Tuning a nanobody against a Halorubrum BppU N-terminal domain protein

The surface this nanobody covered was a patch of strands and adjoining loops on a BppU N-terminal domain-containing protein from Halorubrum. It mixed aromatic and acidic side chains with small residues that left the backbone within reach. All structures and binding effects here are model predictions, and experiments might show something different.

Target sequence: MAVELTNTDDQARTFHLALETESGMLDWQSHRTDAGVTERVTITPSGDASPVALHGSVEEFAGSVNILGVDDLDEDYCLRFNFWYEHPADERPQLAQVTDIEC

Starting nanobody: QVQLQESGGGLVQTGGSLRLSCKASGRTSSIIAMAWSRQAPGKQREFVASIIVFIGETYYSGSVKGRFTVSRDNAKETVYLQMNDLKPEDSAVYYCAAQTEFGRVTSLESYDYWGRGTQVTVSS

The two are predicted to dock like this:
Amino acid sequence: MAVELTNTDDQARTFHLALETESGMLDWQSHRTDAGVTERVTITPSGDASPVALHGSVEEFAGSVNILGVDDLDEDYCLRFNFWYEHPADERPQLAQVTDIEC
Amino acid sequence: QVQLQESGGGLVQTGGSLRLSCKASGRTSSIIAMAWSRQAPGKQREFVASIIVFIGETYYSGSVKGRFTVSRDNAKETVYLQMNDLKPEDSAVYYCAAQTEFGRVTSLESYDYWGRGTQVTVSS
Repeated sequence: MAVELTNTDDQARTFHLALETESGMLDWQSHRTDAGVTERVTITPSGDASPVALHGSVEEFAGSVNILGVDDLDEDYCLRFNFWYEHPADERPQLAQVTDIEC
Repeated sequence: QVQLQESGGGLVQTGGSLRLSCKASGRTSSIIAMAWSRQAPGKQREFVASIIVFIGETYYSGSVKGRFTVSRDNAKETVYLQMNDLKPEDSAVYYCAAQTEFGRVTSLESYDYWGRGTQVTVSS
């Protein structure tokens, strides 16, 4: 599964991510993203455990998003997420699943 | 559904200490952050302290920094507020809160579940 980290701030920011599966939480990952940079990170679930939620934090913001589209047995899983840390004037980071099913 | 129950409030002398507890139940795996707030009579509810559950990072209001400590036990179901060097202006109803949606962990608007509160009274 892929997460695009977008830092629109004027300082480098560290994004924290963890995948939750049916069998529990995977280890947290930390990714330092430079000012004004978008980077793509990959989270690989271990074993066959189905993804349930993606958890994230950046600075004093934290949250999670429930993962959709995992239970379709007839399709390949294509799980993509945006994690967006916005300029202070916009103030609210976003963590959301991309609903486009094309990989 | 998350339910929160505070305990540990009471009467204490100026300079004393109290430890508040907040036990979470229900869908506790959805909790991203937990916070303490307080409200004194005639005042608005104010942020006191918060902890991001999974990474353990803590945040404090300026009025309590250095005196109060928020922590979480190994069971990850209970959050504590250790209050040291208590002052009469710390007297309030203290509320536990949980955040399950993305938001600023120092903003009370980010918290969607709230406990009933526990009274702390600091006498001079």

Numbering runs sequentially along each chain, with no antibody scheme. Target residues are labelled as such, and all others belong to the nanobody.

At the start, CDR3 ran along target E60 to G63, hydrogen bonding backbone to backbone through G103 and V105, while F102 filled a largely hydrophobic patch beside them. CDR2 reached toward target W28, and I32 of CDR1 rested on target A62 and G63. Each mutant was built on the best design so far, called the template, and compared with it.

1. Checked in silico, F54I and I55F in CDR2 with G103P in CDR3 looked like a downgrade. F54 had rested on target M25, W28 and H55, and I55 on target H16 and W28. The mutant could not be placed reliably, so its contacts are unknown. Proline has no backbone NH and restricts the chain, which may have disturbed the bond between G103 and target A62.

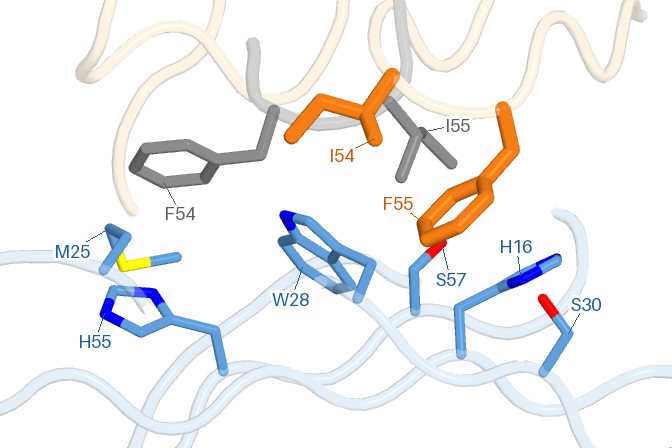
I55F and F54I near target H16, M25, W28 and H55, with old side chains gray, new ones orange and target residues blue, as in all close-ups. Dashes in these pictures mark polar contacts in a single prediction; only those that persist from model to model count as bonds in the text.

2. For F54V with Y59K, both in CDR2, the predicted result was a loss relative to the template. No dependable pose emerged. Valine offers much less surface than phenylalanine to target W28 and its neighbours. Lysine might seem suited to this acidic area, but it removed a tyrosine that lay against target E60 and hydrogen bonded to the backbone of target E59.

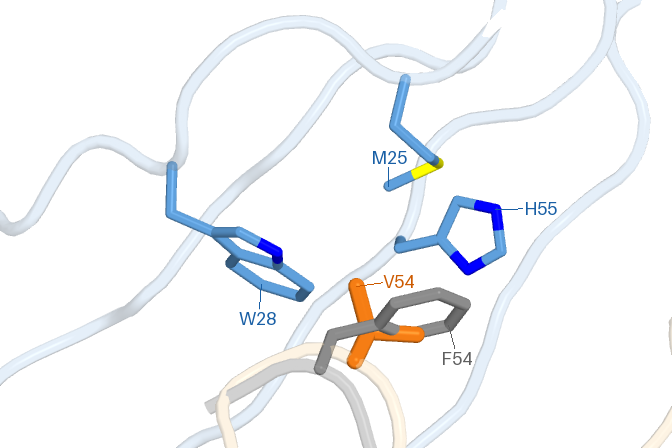
F54V beside target M25, W28 and H55.

3. The mutant with I55A in CDR2 and G103E in CDR3 showed poorer predicted binding. Its position on the target was uncertain. Alanine shortened a side chain that had touched target H16 and W28, while glutamate added bulk and charge where the loop met the backbone of target A62. Either could have been responsible.

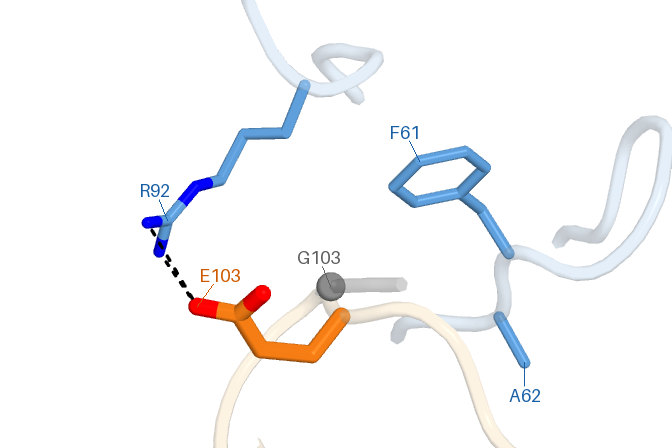
G103E with target F61, A62 and R92.

4. Applied to the template, the CDR3 replacements E101S, F102L and G103A disfavored binding in the model. The complex was too uncertain to read. E101 had only grazed target A62, but F102 had nestled among target F61, A62, G63, F83 and P93. Leucine plausibly filled that patch less well, although the methyl group added at 103 was also a suspect.

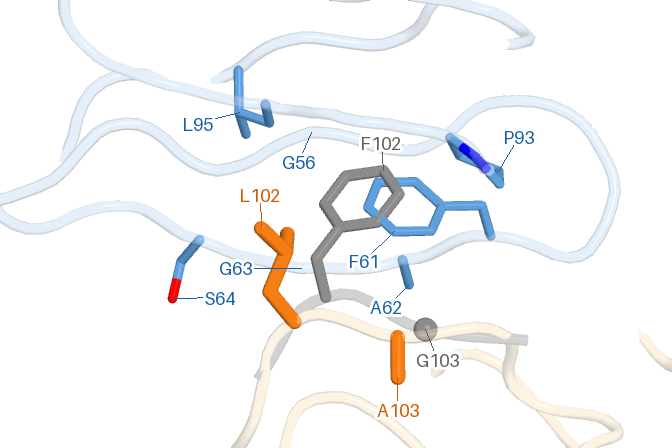
F102L and G103A with target F61, A62, G63 and P93.

5. Carrying S29H in CDR1, I52A in CDR2 and T106H in CDR3, the nanobody was predicted to be impaired in binding. No trustworthy pose was found. S29 had lacked a steady partner, whereas I52 had touched target A62 and T106 had hydrogen bonded to target E60. Alanine may have left a gap, and histidine could not easily mimic threonine's short hydroxyl.

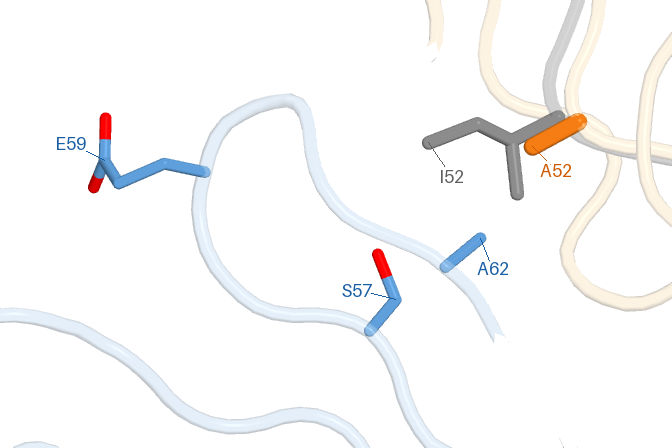
I52A near target S57, E59 and A62.

6. Relative to the template, I52M in CDR2 with V105P in CDR3 seemed to disfavor the modelled complex. The binding geometry stayed unresolved. V105 had made a backbone hydrogen bond with target E60, a pairing that proline, lacking an NH, could well disrupt. Methionine also swapped a compact contact on target A62 for a longer, more flexible chain.

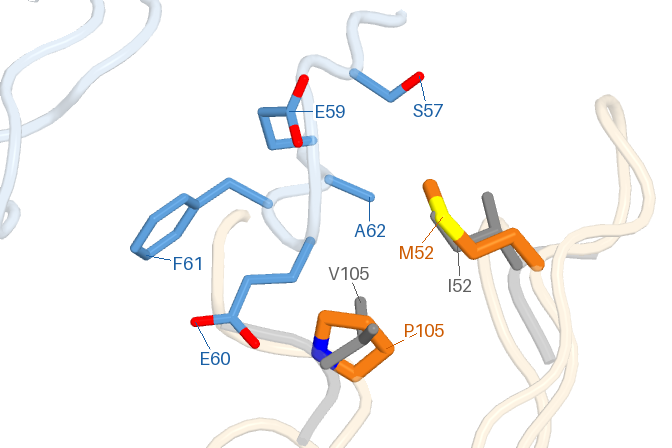
I52M and V105P along target E59 to A62.

7. Checked in silico, S29R in CDR1 with S110E in CDR3 looked like a large upgrade. Neither serine had touched the target consistently. Now R29 formed a salt bridge with target E20, and E110 formed one with target R92. F54 also shifted from target M25 toward target A18, G56 and S57. Longer side chains reaching opposite charges probably explained the gain, though their shares could not be separated. This mutant became the template.

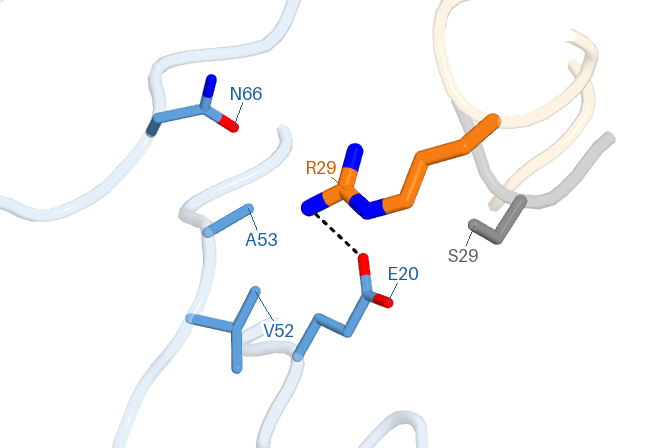
S29R with target E20, V52, A53 and N66.

8. For F54W in CDR2 with R104F in CDR3, the computed result was a heavy loss against the new template. The mutant had no reliable placement. Tryptophan may have been too large for the spot among target A18, H55, G56 and S57. Phenylalanine could in principle lie against target E60 and F61 as R104 had, but could not reproduce its salt bridge to target E60.

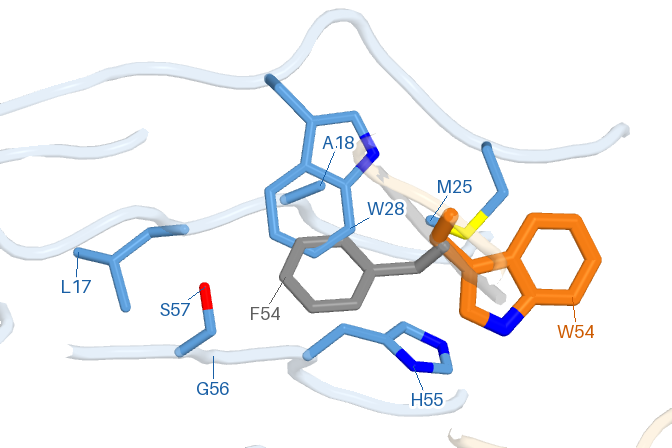
F54W among target A18, W28, H55 and S57.

9. The mutant with I32H in CDR1, I55P in CDR2 and Q99M in CDR3 showed better predicted binding. H32 kept isoleucine's contacts with target A62 and G63, and its polar ring added a hydrogen bond to target S64. M99 settled against target A62, which glutamine had only brushed in the template. P55 kept target H16 but left target W28, while F54 left target A18, H55 and G56 and hydrogen bonded through its backbone to target S57. All three replacements were carried forward.

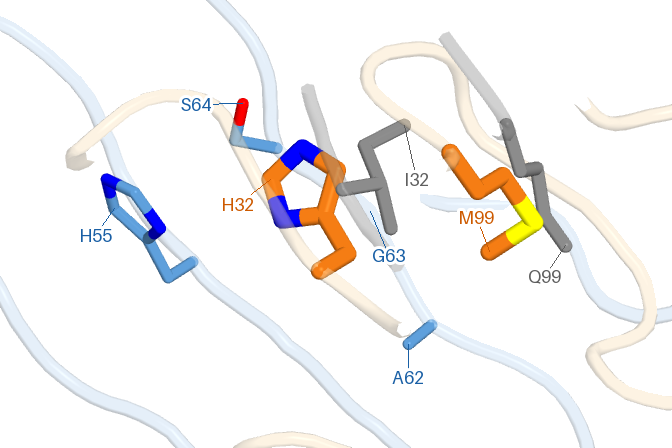
I32H and Q99M with target H55, A62, G63 and S64.

10. Applied to the template, F54M and P55L in CDR2 strongly disfavored predicted binding. F54 had been lying against target H16 and W28. Methionine moved to target M25, and its backbone bonded to target W28 instead of target S57. L55 touched both target H16 and W28, but H32 lost its bond to target S64 and M99 left target A62. The ring and the rigid proline may have been positioning more than their own loop.

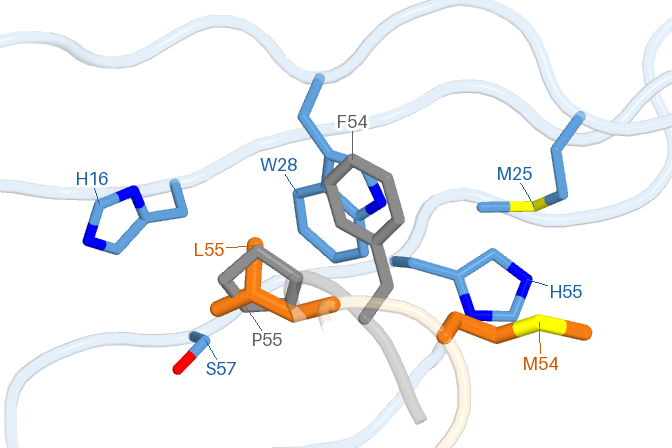
F54M and P55L near target H16, M25, W28 and S57, with the old binder laid onto the new pose.

11. Carrying H32I in CDR1 and S107K in CDR3, the nanobody was computed to be greatly impaired in binding. Position 107 had no steady partner before or after. Isoleucine touched target H55, A62 and G63 but could not hydrogen bond to target S64. Although T100 picked up bonds to that serine, M99 left target A62 and T106 lost its bond to target E60. This suggested, without proving, that the histidine mattered.

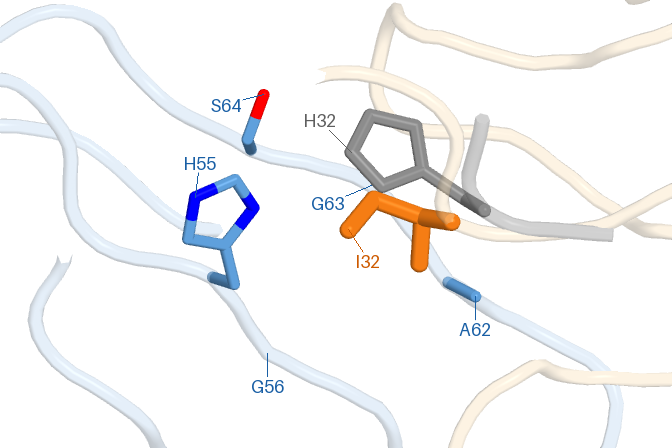
H32I with target H55, A62, G63 and S64.

12. Relative to the template, F54Y in CDR2 with M99P in CDR3 seemed to disfavor the predicted complex. Tyrosine preserved the contacts with target H16, W28 and S57. Proline, however, lost methionine's contact with target A62, and the hydrogen bonds from H32 to target S64 and from T106 to target E60 disappeared. That made M99P the likelier cause.

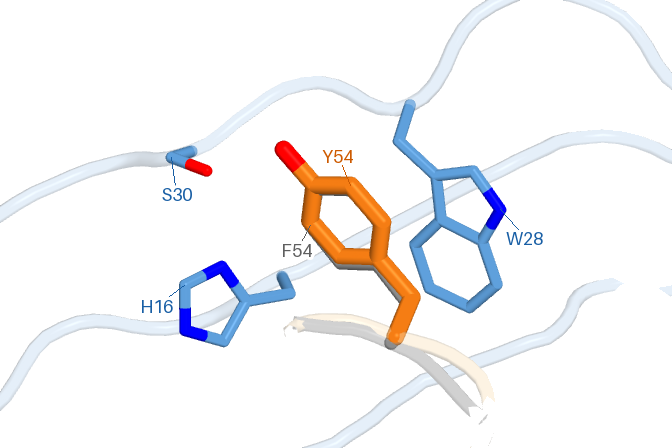
F54Y with target H16, W28 and S30.

13. Checked in silico, E57R in CDR2 with R104Y in CDR3 looked like a wash. Neither side chain at 57 engaged the target steadily. Y104 gave up the salt bridge but stayed against target E60 and F61, reached target R92 and P93, and hydrogen bonded to target E86. F102 lost touch with target F83. Gains and losses apparently cancelled, and the template stayed.

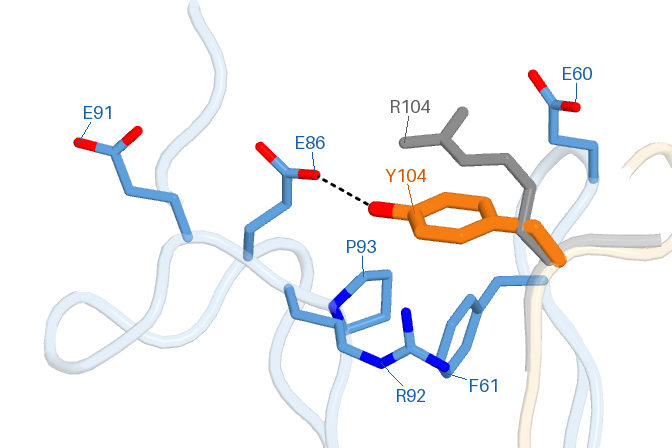
R104Y with target E60, F61, E86, R92 and P93.

14. For R29K in CDR1 with F54P in CDR2, the modelled result was a steep loss. In this template R29 only skimmed target E20 to G24 and H55, and lysine skimmed fewer of them. P54 kept target W28 but lost target H16 and the backbone bond to target S57. Since firmer contacts were lost at 54, the proline probably cost more.

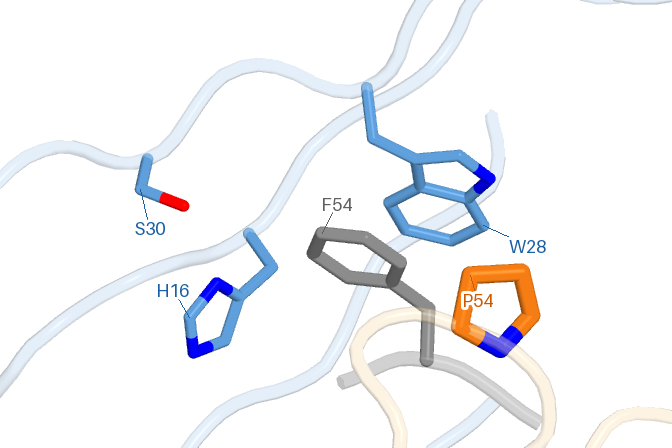
F54P with target H16, W28 and S30.

15. The mutant with I52Y and F54M in CDR2 and E110S in CDR3 showed far poorer predicted binding. It could not be positioned with any certainty. Serine removed the charge that had paired with target R92, methionine removed the ring against target H16 and W28, and tyrosine may have crowded target A62. The blame could not be divided.

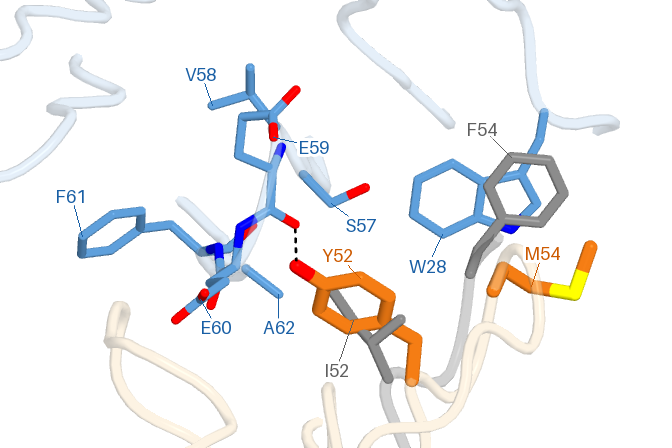
I52Y and F54M near target W28, S57, E60 and A62.

16. Applied to the template, F54Q and Y59N in CDR2 sharply disfavored computed binding. Q54 retained target W28 and the backbone bond to target S57 but lost target H16. N59, apparently too short, held neither target E59 nor E60. I52 and M99 left target A62, and T106 lost its bond to target E60. New hydrogen bonds from R29 and H32 to the target backbone evidently did not compensate.

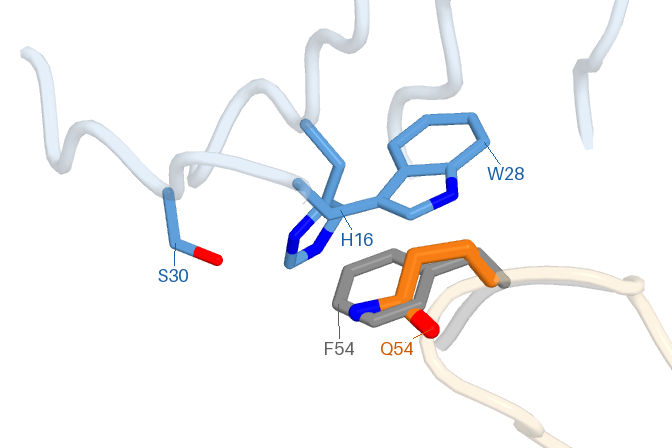
F54Q with target H16, W28 and S30.

17. Carrying G103T and T106V in CDR3, the nanobody was predicted to be severely impaired in binding. T103 kept the backbone bond to target A62 and even added a hydrogen bond to target R92. Valine resembles threonine in shape but lacks its hydroxyl, and V106 lost hold of target E60. That missing bond, or strain from replacing glycine, may have contributed, but the contacts did not fully explain so large a drop.

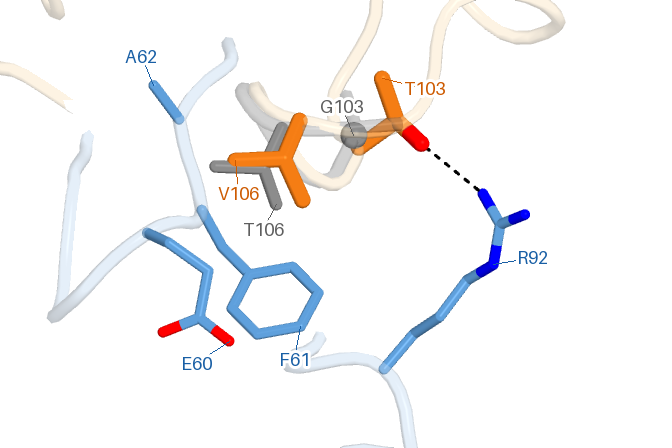
G103T and T106V with target E60, F61, A62 and R92.

The best design overall was mutant 9, which combined S29R, I32H, I55P, Q99M and S110E. It had a confidently modelled interface and was predicted to bind far better than the starting nanobody.

Final nanobody: QVQLQESGGGLVQTGGSLRLSCKASGRTRSIHAMAWSRQAPGKQREFVASIIVFPGETYYSGSVKGRFTVSRDNAKETVYLQMNDLKPEDSAVYYCAAMTEFGRVTSLEEYDYWGRGTQVTVSS

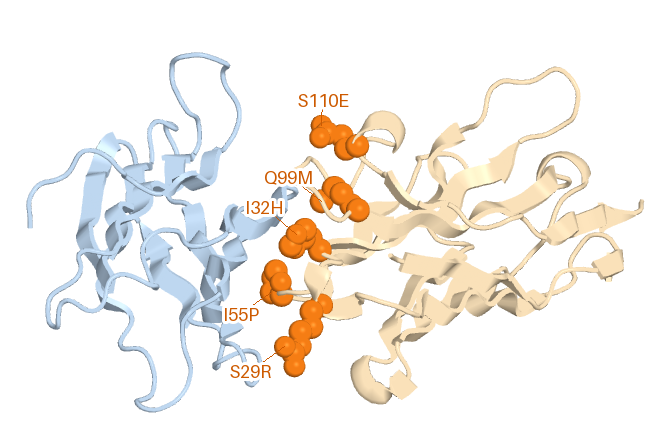
The whole final complex, with the target pale blue, the nanobody pale orange and side chains that differ from the start as orange spheres.

What did this target want? The predictions favored a CDR3 that paired with the backbone of target E60 and A62 through V105 and G103, with the aromatic F102 against target F61, F83, P93 and L95. Target E60 suited polar partners, namely the hydroxyl of T106 and the charge of R104, although tyrosine at 104 appeared tolerable. Y59 supplied a ring and a hydrogen bond alongside.

Around that core, they favored hydrophobic I52 and M99 on target A62, a hydrogen-bonding H32 at target S64, and F54 with P55 at the patch formed by target H16 and W28. An acid at 110 paired with target R92. Arginine at 29 arrived with the large gain, but its salt bridge to target E20 did not persist.

The predictions argued against replacing F54 or G103, resizing I52, shortening Y59, removing the hydroxyl at 106, or putting proline at 99 or 105. Since every mutant carried several replacements, these remain patterns across combinations rather than isolated effects.